Mutating a nanobody against a UPF0033 domain-containing protein

Target, a UPF0033 domain-containing protein: MVEKTFDYTGLKCPMPVLKTKKELKNLSSGQVIEVISDDVGAKKDIPALLNKIGDELVELREDNGNLIFIIKKA

Starting nanobody (VHH): EVQLLESGGGLVQPGGSLRLSCAASGFNIDEYFMSWVRQAPGKGPEWVSGILGEIDTTYYADSVKGRFTISRDNSKNTLYLQMNSLRAEDTAVYYCAKGYPDPEDPGLDYYRGQGTLVTVSS

Folding the sequences together gives this model.
Amino acid sequence: MVEKTFDYTGLKCPMPVLKTKKELKNLSSGQVIEVISDDVGAKKDIPALLNKIGDELVELREDNGNLIFIIKKA
Amino acid sequence: EVQLLESGGGLVQPGGSLRLSCAASGFNIDEYFMSWVRQAPGKGPEWVSGILGEIDTTYYADSVKGRFTISRDNSKNTLYLQMNSLRAEDTAVYYCAKGYPDPEDPGLDYYRGQGTLVTVSS
């Protein structure tokens, strides 16, 4: 169940990964968010961040030039 | 107490190089986004470069790509900026910063040091 959607379209690197990191700090274990970005750099940076800090990338899909990340707080 | 102490500024000729250092205390630089921000006389602050410590990814403003290199030494808790091929327009006070200067999102933490002056002149 997605708790909230964060639309970061129009923001350039490094803003999508930084804002994602900030919002993950506000989540409790098991909560799920959706993050949307049109920045090509986010495709690599957000999964790398999640892997390092231990949160789960549930899904990454592309839709009309947008990247949609479904992220679960561990 | 968070402290950032910049050093390495000075006078250099165009085409020259300088290496700036920033000694951090009160926190571990590998846990935060660290930035270099510069402010030329009479101008607003300009973000120059950053490093996201968790994934060790570096970022650069277009105006400095290929000329400047951000790096860090976690054992000394110190951030560096290697500046090559310097130009007169690089003249500014250079600040080390914890965070990113985003005026549209004040919830992003931001703290900067006192700065170090770099003058590029013939």

The site is mostly helical. On the target, Pro14, Met15, Val17 and Leu18 form a hydrophobic patch bordered by Lys19, Lys21 and Lys22, and a second helical stretch supplies Asp45, Ala48 and Leu49. Residues are numbered sequentially along each chain, without an antibody numbering scheme. All structures and effects on binding described here come from prediction, and none from a laboratory experiment.

The first candidate, Glu31Trp + Glu54Arg + Tyr59Ile, is predicted to diminish binding greatly. In the starting nanobody, the backbone of Glu31 in CDR1 hydrogen-bonds to target Lys21. In CDR2, Glu54 forms a salt bridge with that lysine, while Tyr59 lies against target Cys13 and Pro14 and hydrogen-bonds to Asp45. The variant has no reliable pose, but a positive charge facing Lys21 and the loss of the tyrosine are both plausible costs. The start remains the running best.

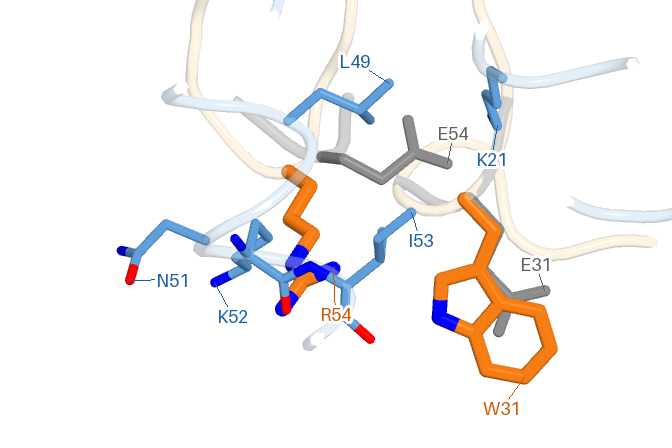
Glu54Arg and Glu31Trp laid onto the earlier pose near target Lys21, Leu49 and Lys52, with old side chains gray, new ones orange and target residues blue. In every panel, a dashed line is a polar contact in that particular model; a bond that most other predictions lack is treated as absent in the text.

Tyr32Asp + Tyr100Trp + Asp105Ser leaves predicted binding about level and is not kept. In CDR3, Trp100 retains the tyrosine's contacts with target Met15 and Leu18 but trades Pro14 for Lys19 and Lys22. Ser105 offers a hydrogen bond to target Lys22 in place of salt bridges to both lysines, and binder Asp102 comes off Met15. CDR1 position 32 only grazes target Lys21 either way. The gains and losses may cancel.

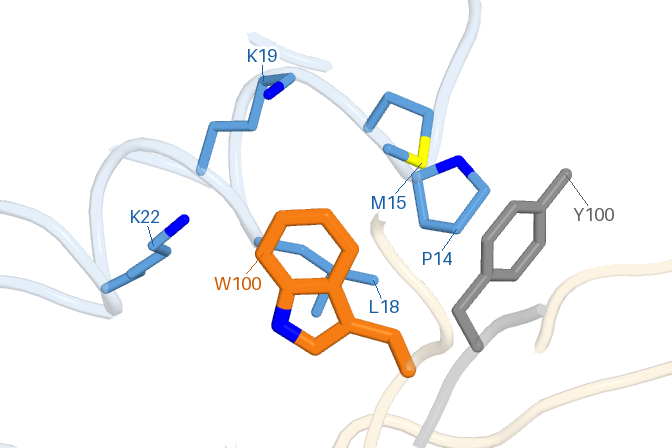
Tyr100Trp beside target Pro14, Met15, Leu18, Lys19 and Lys22.

Asp105Trp alone is computed to be neutral, so the start stands. The salt bridges to target Lys19 and Lys22 give way to an indole resting against Lys19, and the backbone of binder Gly107 gains a hydrogen bond to Lys22. Lysine has a long hydrocarbon stem beneath its charge, which may explain why a ring serves about as well as an acid.

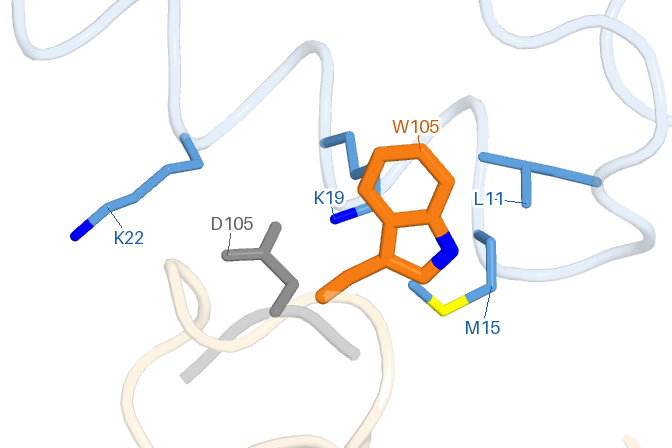
Asp105Trp with target Leu11, Met15, Lys19 and Lys22.

Glu54Asp + Ile55Tyr + Gly107Glu is disfavored by the calculation and dropped. In the running best, binder Glu54 pairs with target Lys21, Ile55 in CDR2 sits against target Asp45, Ala48 and Leu49, and Gly107 in CDR3 brushes target Lys22. The variant cannot be placed with confidence. A shorter acid might fall short of its partner, or either larger residue might crowd its surroundings.

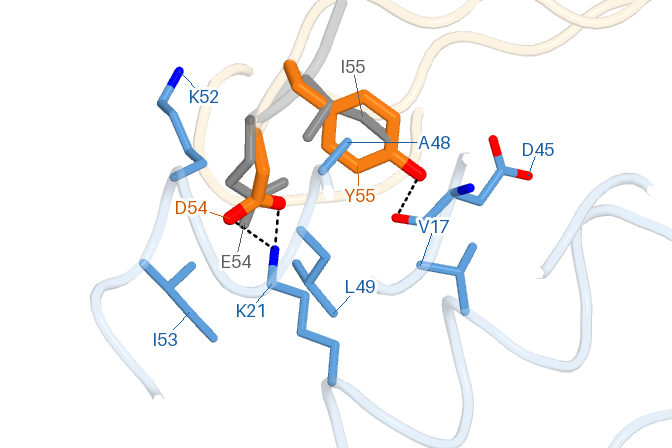
Ile55Tyr and Glu54Asp near target Lys21, Asp45, Ala48 and Leu49.

With Thr57His, computed binding is essentially unchanged. This CDR2 threonine hardly reaches target Asp45, whereas histidine hydrogen-bonds to it. Such a bond may do little more than replace bonds to water. The mutation is left behind.

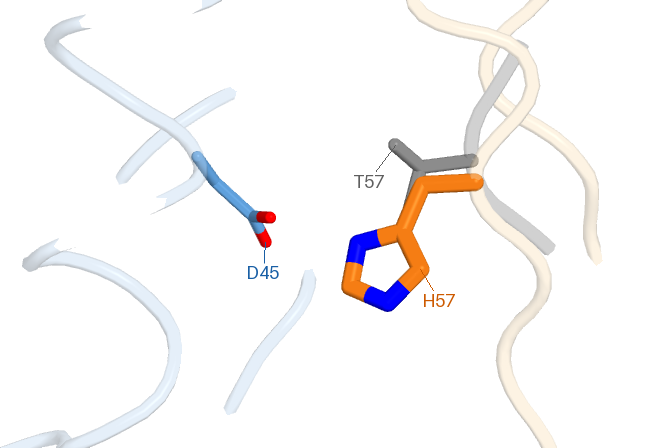
Thr57His beside target Asp45.

Phe33Ile + Ile55Phe + Leu108Asp is computed to be highly unfavorable and is discarded. Before the change, Phe33 in CDR1 covers target Pro14 and Leu18, binder Ile55 meets the helix around target Ala48, and Leu108 in CDR3 skims target Met15, Leu18 and Lys22. No dependable pose emerges afterward. Removing a ring from the hydrophobic patch, enlarging position 55 and putting a charge near nonpolar residues could each contribute.

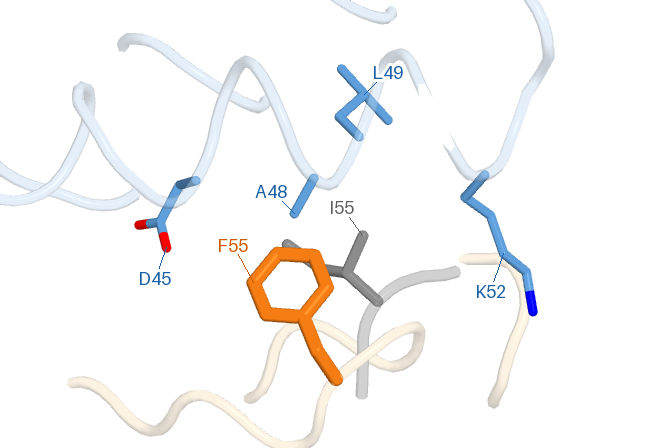
Ile55Phe among target Asp45, Ala48, Leu49 and Lys52.

Glu31Asp + Thr57Arg is predicted to boost binding and becomes the running best. Where threonine made only marginal contact, binder Arg57 forms a salt bridge with target Asp45, although it also approaches the like charge of target Lys44. Binder position 31 loses its backbone hydrogen bond and now just grazes target Lys21. The new charge pair is a plausible source of the gain, but the two mutations are not tested apart.

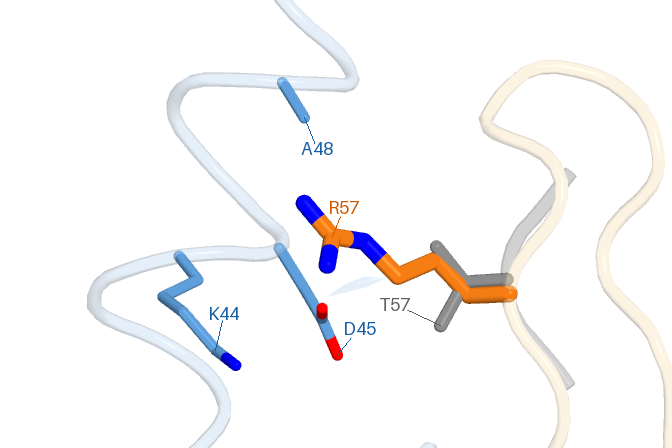
Thr57Arg with target Lys44, Asp45 and Ala48.

The calculation strongly disfavors Glu54Asp + Ile55Arg + Tyr59Arg, which is not adopted. These CDR2 mutations shorten the partner of target Lys21 and put charges where isoleucine met target Ala48 and Leu49 and tyrosine met Cys13 and Pro14. The new contacts are too uncertain to read. Although target Asp45 is close to both positions, these partly nonpolar spots may suit arginine poorly, especially with binder Arg57 already nearby.

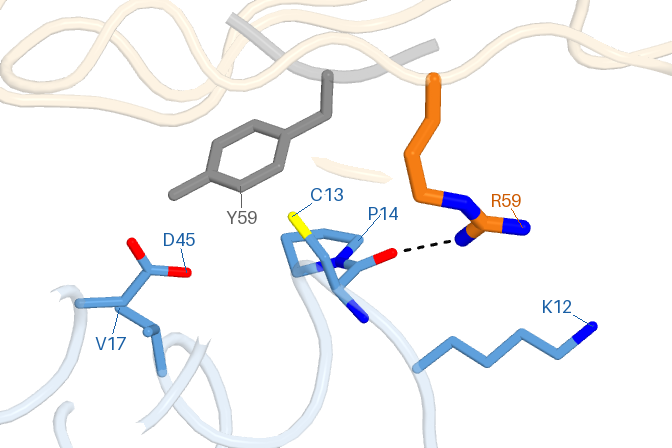
Tyr59Arg near target Cys13, Pro14, Val17 and Asp45.

Tyr32Asn + Arg57Thr makes little difference to predicted binding, and the running best keeps Tyr32 and Arg57. Binder Asn32 brushes target Lys21, where tyrosine had no persistent contact. Restoring threonine removes both the salt bridge to target Asp45 and the close approach to Lys44. These effects may offset each other, or Asn32 may compensate, so the salt bridge does not appear essential.

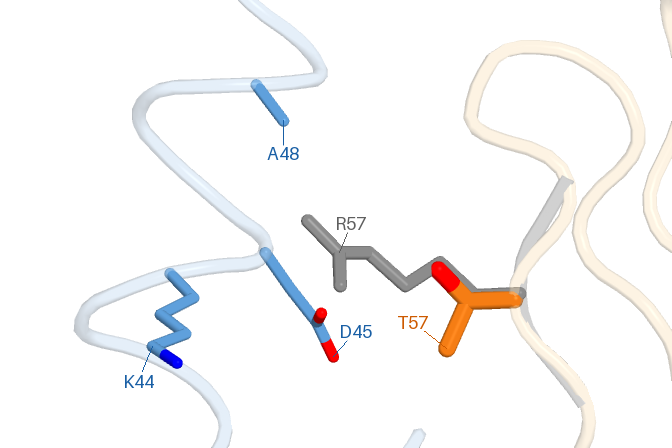
Arg57Thr with target Lys44, Asp45 and Ala48.

Asp31Glu + Tyr32Asn + Glu104Asp is computed to be roughly neutral and is set aside. Either acid at binder position 31 makes only glancing contact with target Lys21, as does Asn32. Neither acid at CDR3 position 104 engages the target steadily. With charges preserved and contacts so light, little effect would be expected.

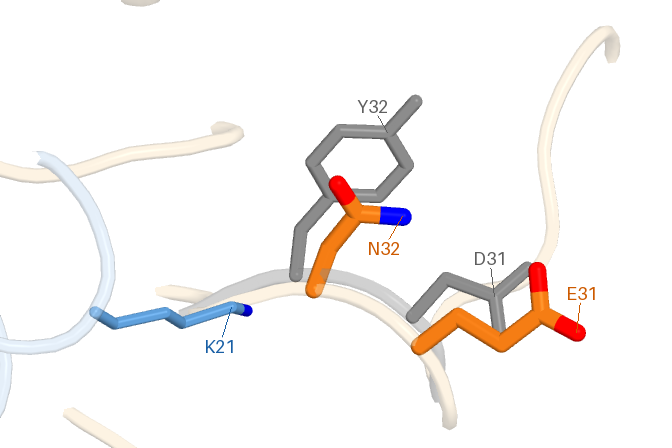
Asp31Glu and Tyr32Asn near target Lys21.

Phe33Leu + Leu52Arg + Leu108Ile is predicted to diminish binding sharply and is rejected. In the running best, Phe33 lies on target Pro14 and Leu18, Leu52 in CDR2 lies on target Val17 and Leu18, and binder Leu108 makes only light contacts. The variant finds no trustworthy pose. Burying an arginine against hydrophobic residues is a likely penalty, perhaps compounded by losing the ring at 33.

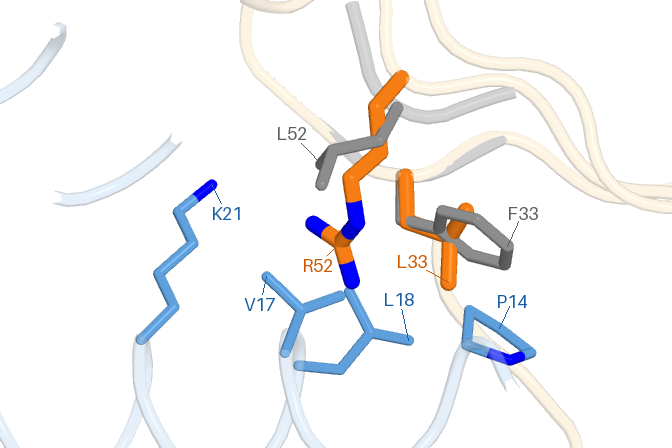
Leu52Arg and Phe33Leu laid onto the earlier pose by target Pro14, Val17, Leu18 and Lys21.

Tyr100Phe + Asp102Phe + Asp105Trp is favored by the calculation, and all three CDR3 mutations carry forward. Phe100 keeps the contacts with target Pro14, Met15 and Leu18 without the hydroxyl. Phe102 gives up a salt bridge to target Lys19 but extends its packing from Met15 to Leu18 and Lys19. Trp105 lies along target Lys19 and Lys22 instead of pairing with their charges. Elsewhere, binder Arg57 no longer crowds the charge of target Lys44. Broader nonpolar coverage may explain the gain. Since Asp105Trp alone was neutral earlier, the other mutations or the combination probably matter.

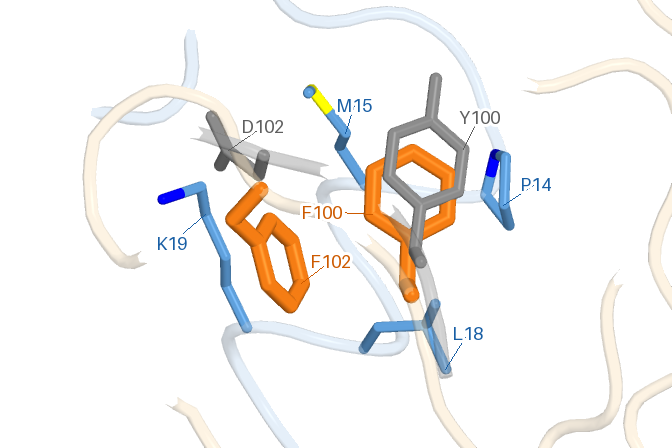
Tyr100Phe and Asp102Phe with target Pro14, Met15, Leu18 and Lys19.

In CDR1, Asn28Asp + Ile29Phe + Tyr32Asp is computed to be favorable and joins the running best. None of the old residues holds a steady target contact, and among the new ones only Asp32 grazes target Lys21. Binder Glu54 gains packing against target Leu49 and Lys52, while binder Leu52 leaves Leu18. The direct contacts do not explain the result. Added negative charge near a lysine-rich surface, or a reshaped loop, might contribute.

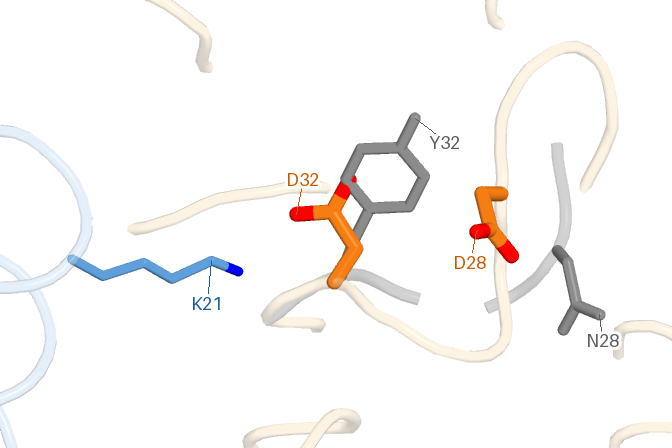
Tyr32Asp and Asn28Asp shown with target Lys21.

Phe33Tyr + Leu52Phe + Phe100Arg is heavily disfavored by the calculation, so the running best holds. Binder Tyr33 still covers target Pro14 and Leu18, and Phe52 reaches beyond Val17 to Leu18 and Lys21. Arg100, however, loses the ring's hold on target Pro14, Met15 and Leu18. The pose shifts, and despite some new contacts, binder Trp47, Glu54 and Phe102 lose their packing with target Pro14, Leu49 and Leu18, respectively. Arginine at 100 is the likeliest cause, though bulk at 52 could also displace the binder.

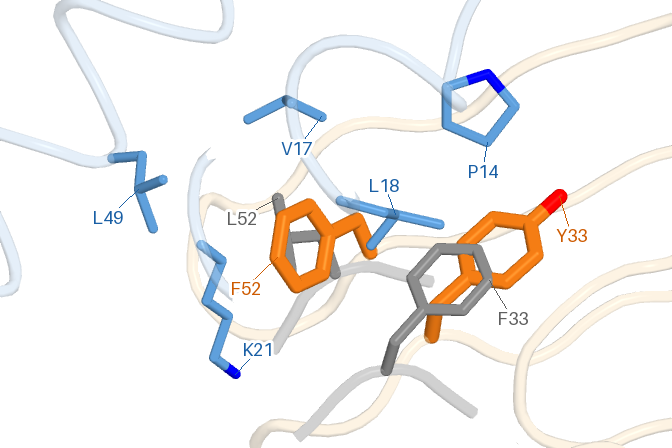
Leu52Phe and Phe33Tyr beside target Pro14, Val17, Leu18 and Lys21.

Phe33Arg + Phe102Leu + Asp109Thr is computed to be very unfavorable and goes no further. It removes the CDR1 ring over target Pro14 and Leu18, the CDR3 ring over target Met15, Leu18 and Lys19, and the salt bridge from Asp109 in CDR3 to target Lys25. Without a credible pose the losses cannot be apportioned, but a charge on the hydrophobic patch is again suspect.

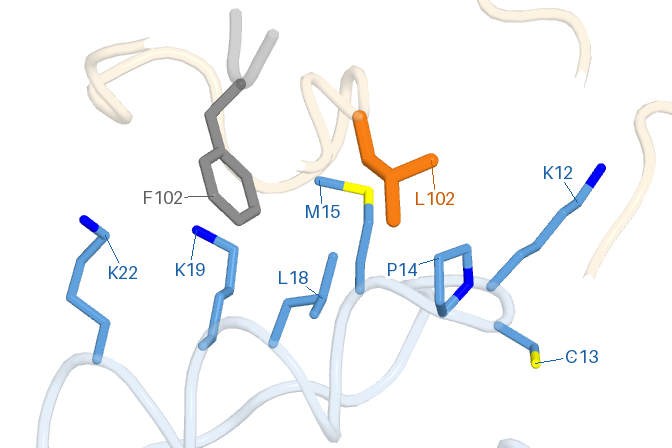
Phe102Leu laid onto the earlier pose near target Met15, Leu18 and Lys19.

Leu108Tyr is predicted to boost binding and is kept. The CDR3 leucine only skims target Lys22, whereas tyrosine settles against it. As a lone mutation it can take the credit, probably because a broad ring covers the lysine's stem better.

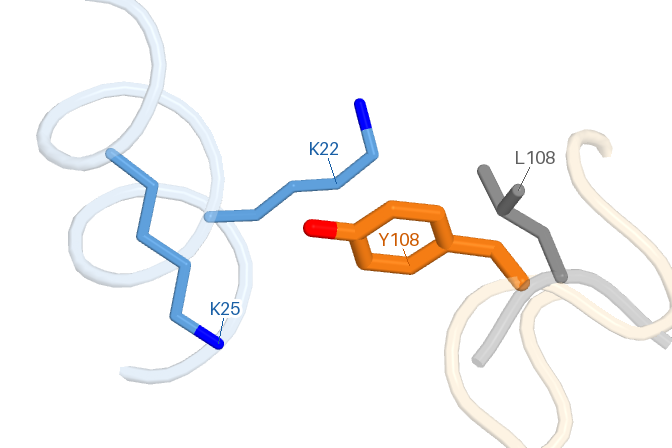
Leu108Tyr beside target Lys22 and Lys25.

This last candidate is the best overall, with a confidently modelled interface and predicted binding far better than at the start. It carries Asn28Asp + Ile29Phe + Glu31Asp + Tyr32Asp + Thr57Arg + Tyr100Phe + Asp102Phe + Asp105Trp + Leu108Tyr.

Final nanobody: EVQLLESGGGLVQPGGSLRLSCAASGFDFDDDFMSWVRQAPGKGPEWVSGILGEIDRTYYADSVKGRFTISRDNSKNTLYLQMNSLRAEDTAVYYCAKGFPFPEWPGYDYYRGQGTLVTVSS

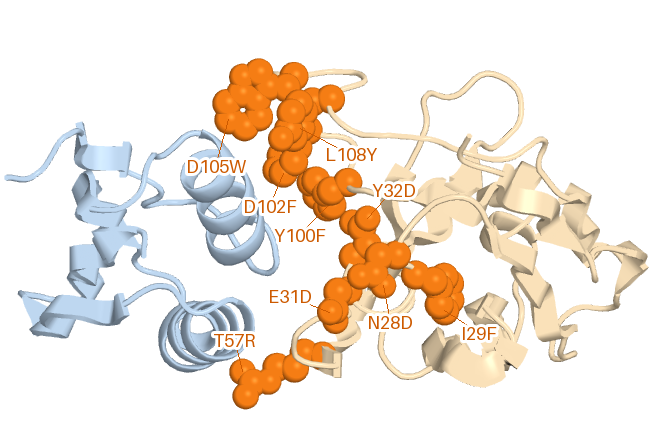
The final complex, with the target pale blue, the binder pale orange and side chains that differ from the start as orange spheres.

For this target, the predictions favor a hydrophobic center with a mostly acidic rim. Binder Phe33, Phe100 and Phe102, with Leu52 and framework Trp47, cover the patch of target Pro14, Met15, Val17 and Leu18. Binder Ile55 and Tyr59 extend the packing to target Asp45 and its surroundings. Aromatic side chains also suit target Lys19 and Lys22, with clearer evidence for binder Tyr108 than for Trp105.

At the rim of the final model, binder Asp31 pairs with target Lys52, Asp32 and Glu54 with Lys21, Glu104 with Lys19, and Asp109 with Lys25. Binder Arg57 pairs with target Asp45. Positions 31, 32, 57 and 104 tolerate alternatives in earlier candidates, so their exact identities seem less critical.

The predictions argue against arginine on the hydrophobic patch or facing target Lys21. Every candidate that alters binder position 33, 52, 54, 55 or 59 is disfavored, though always with several mutations at once, so none is shown to be indispensable. The favored course is to preserve those residues and add aromatic coverage from CDR3.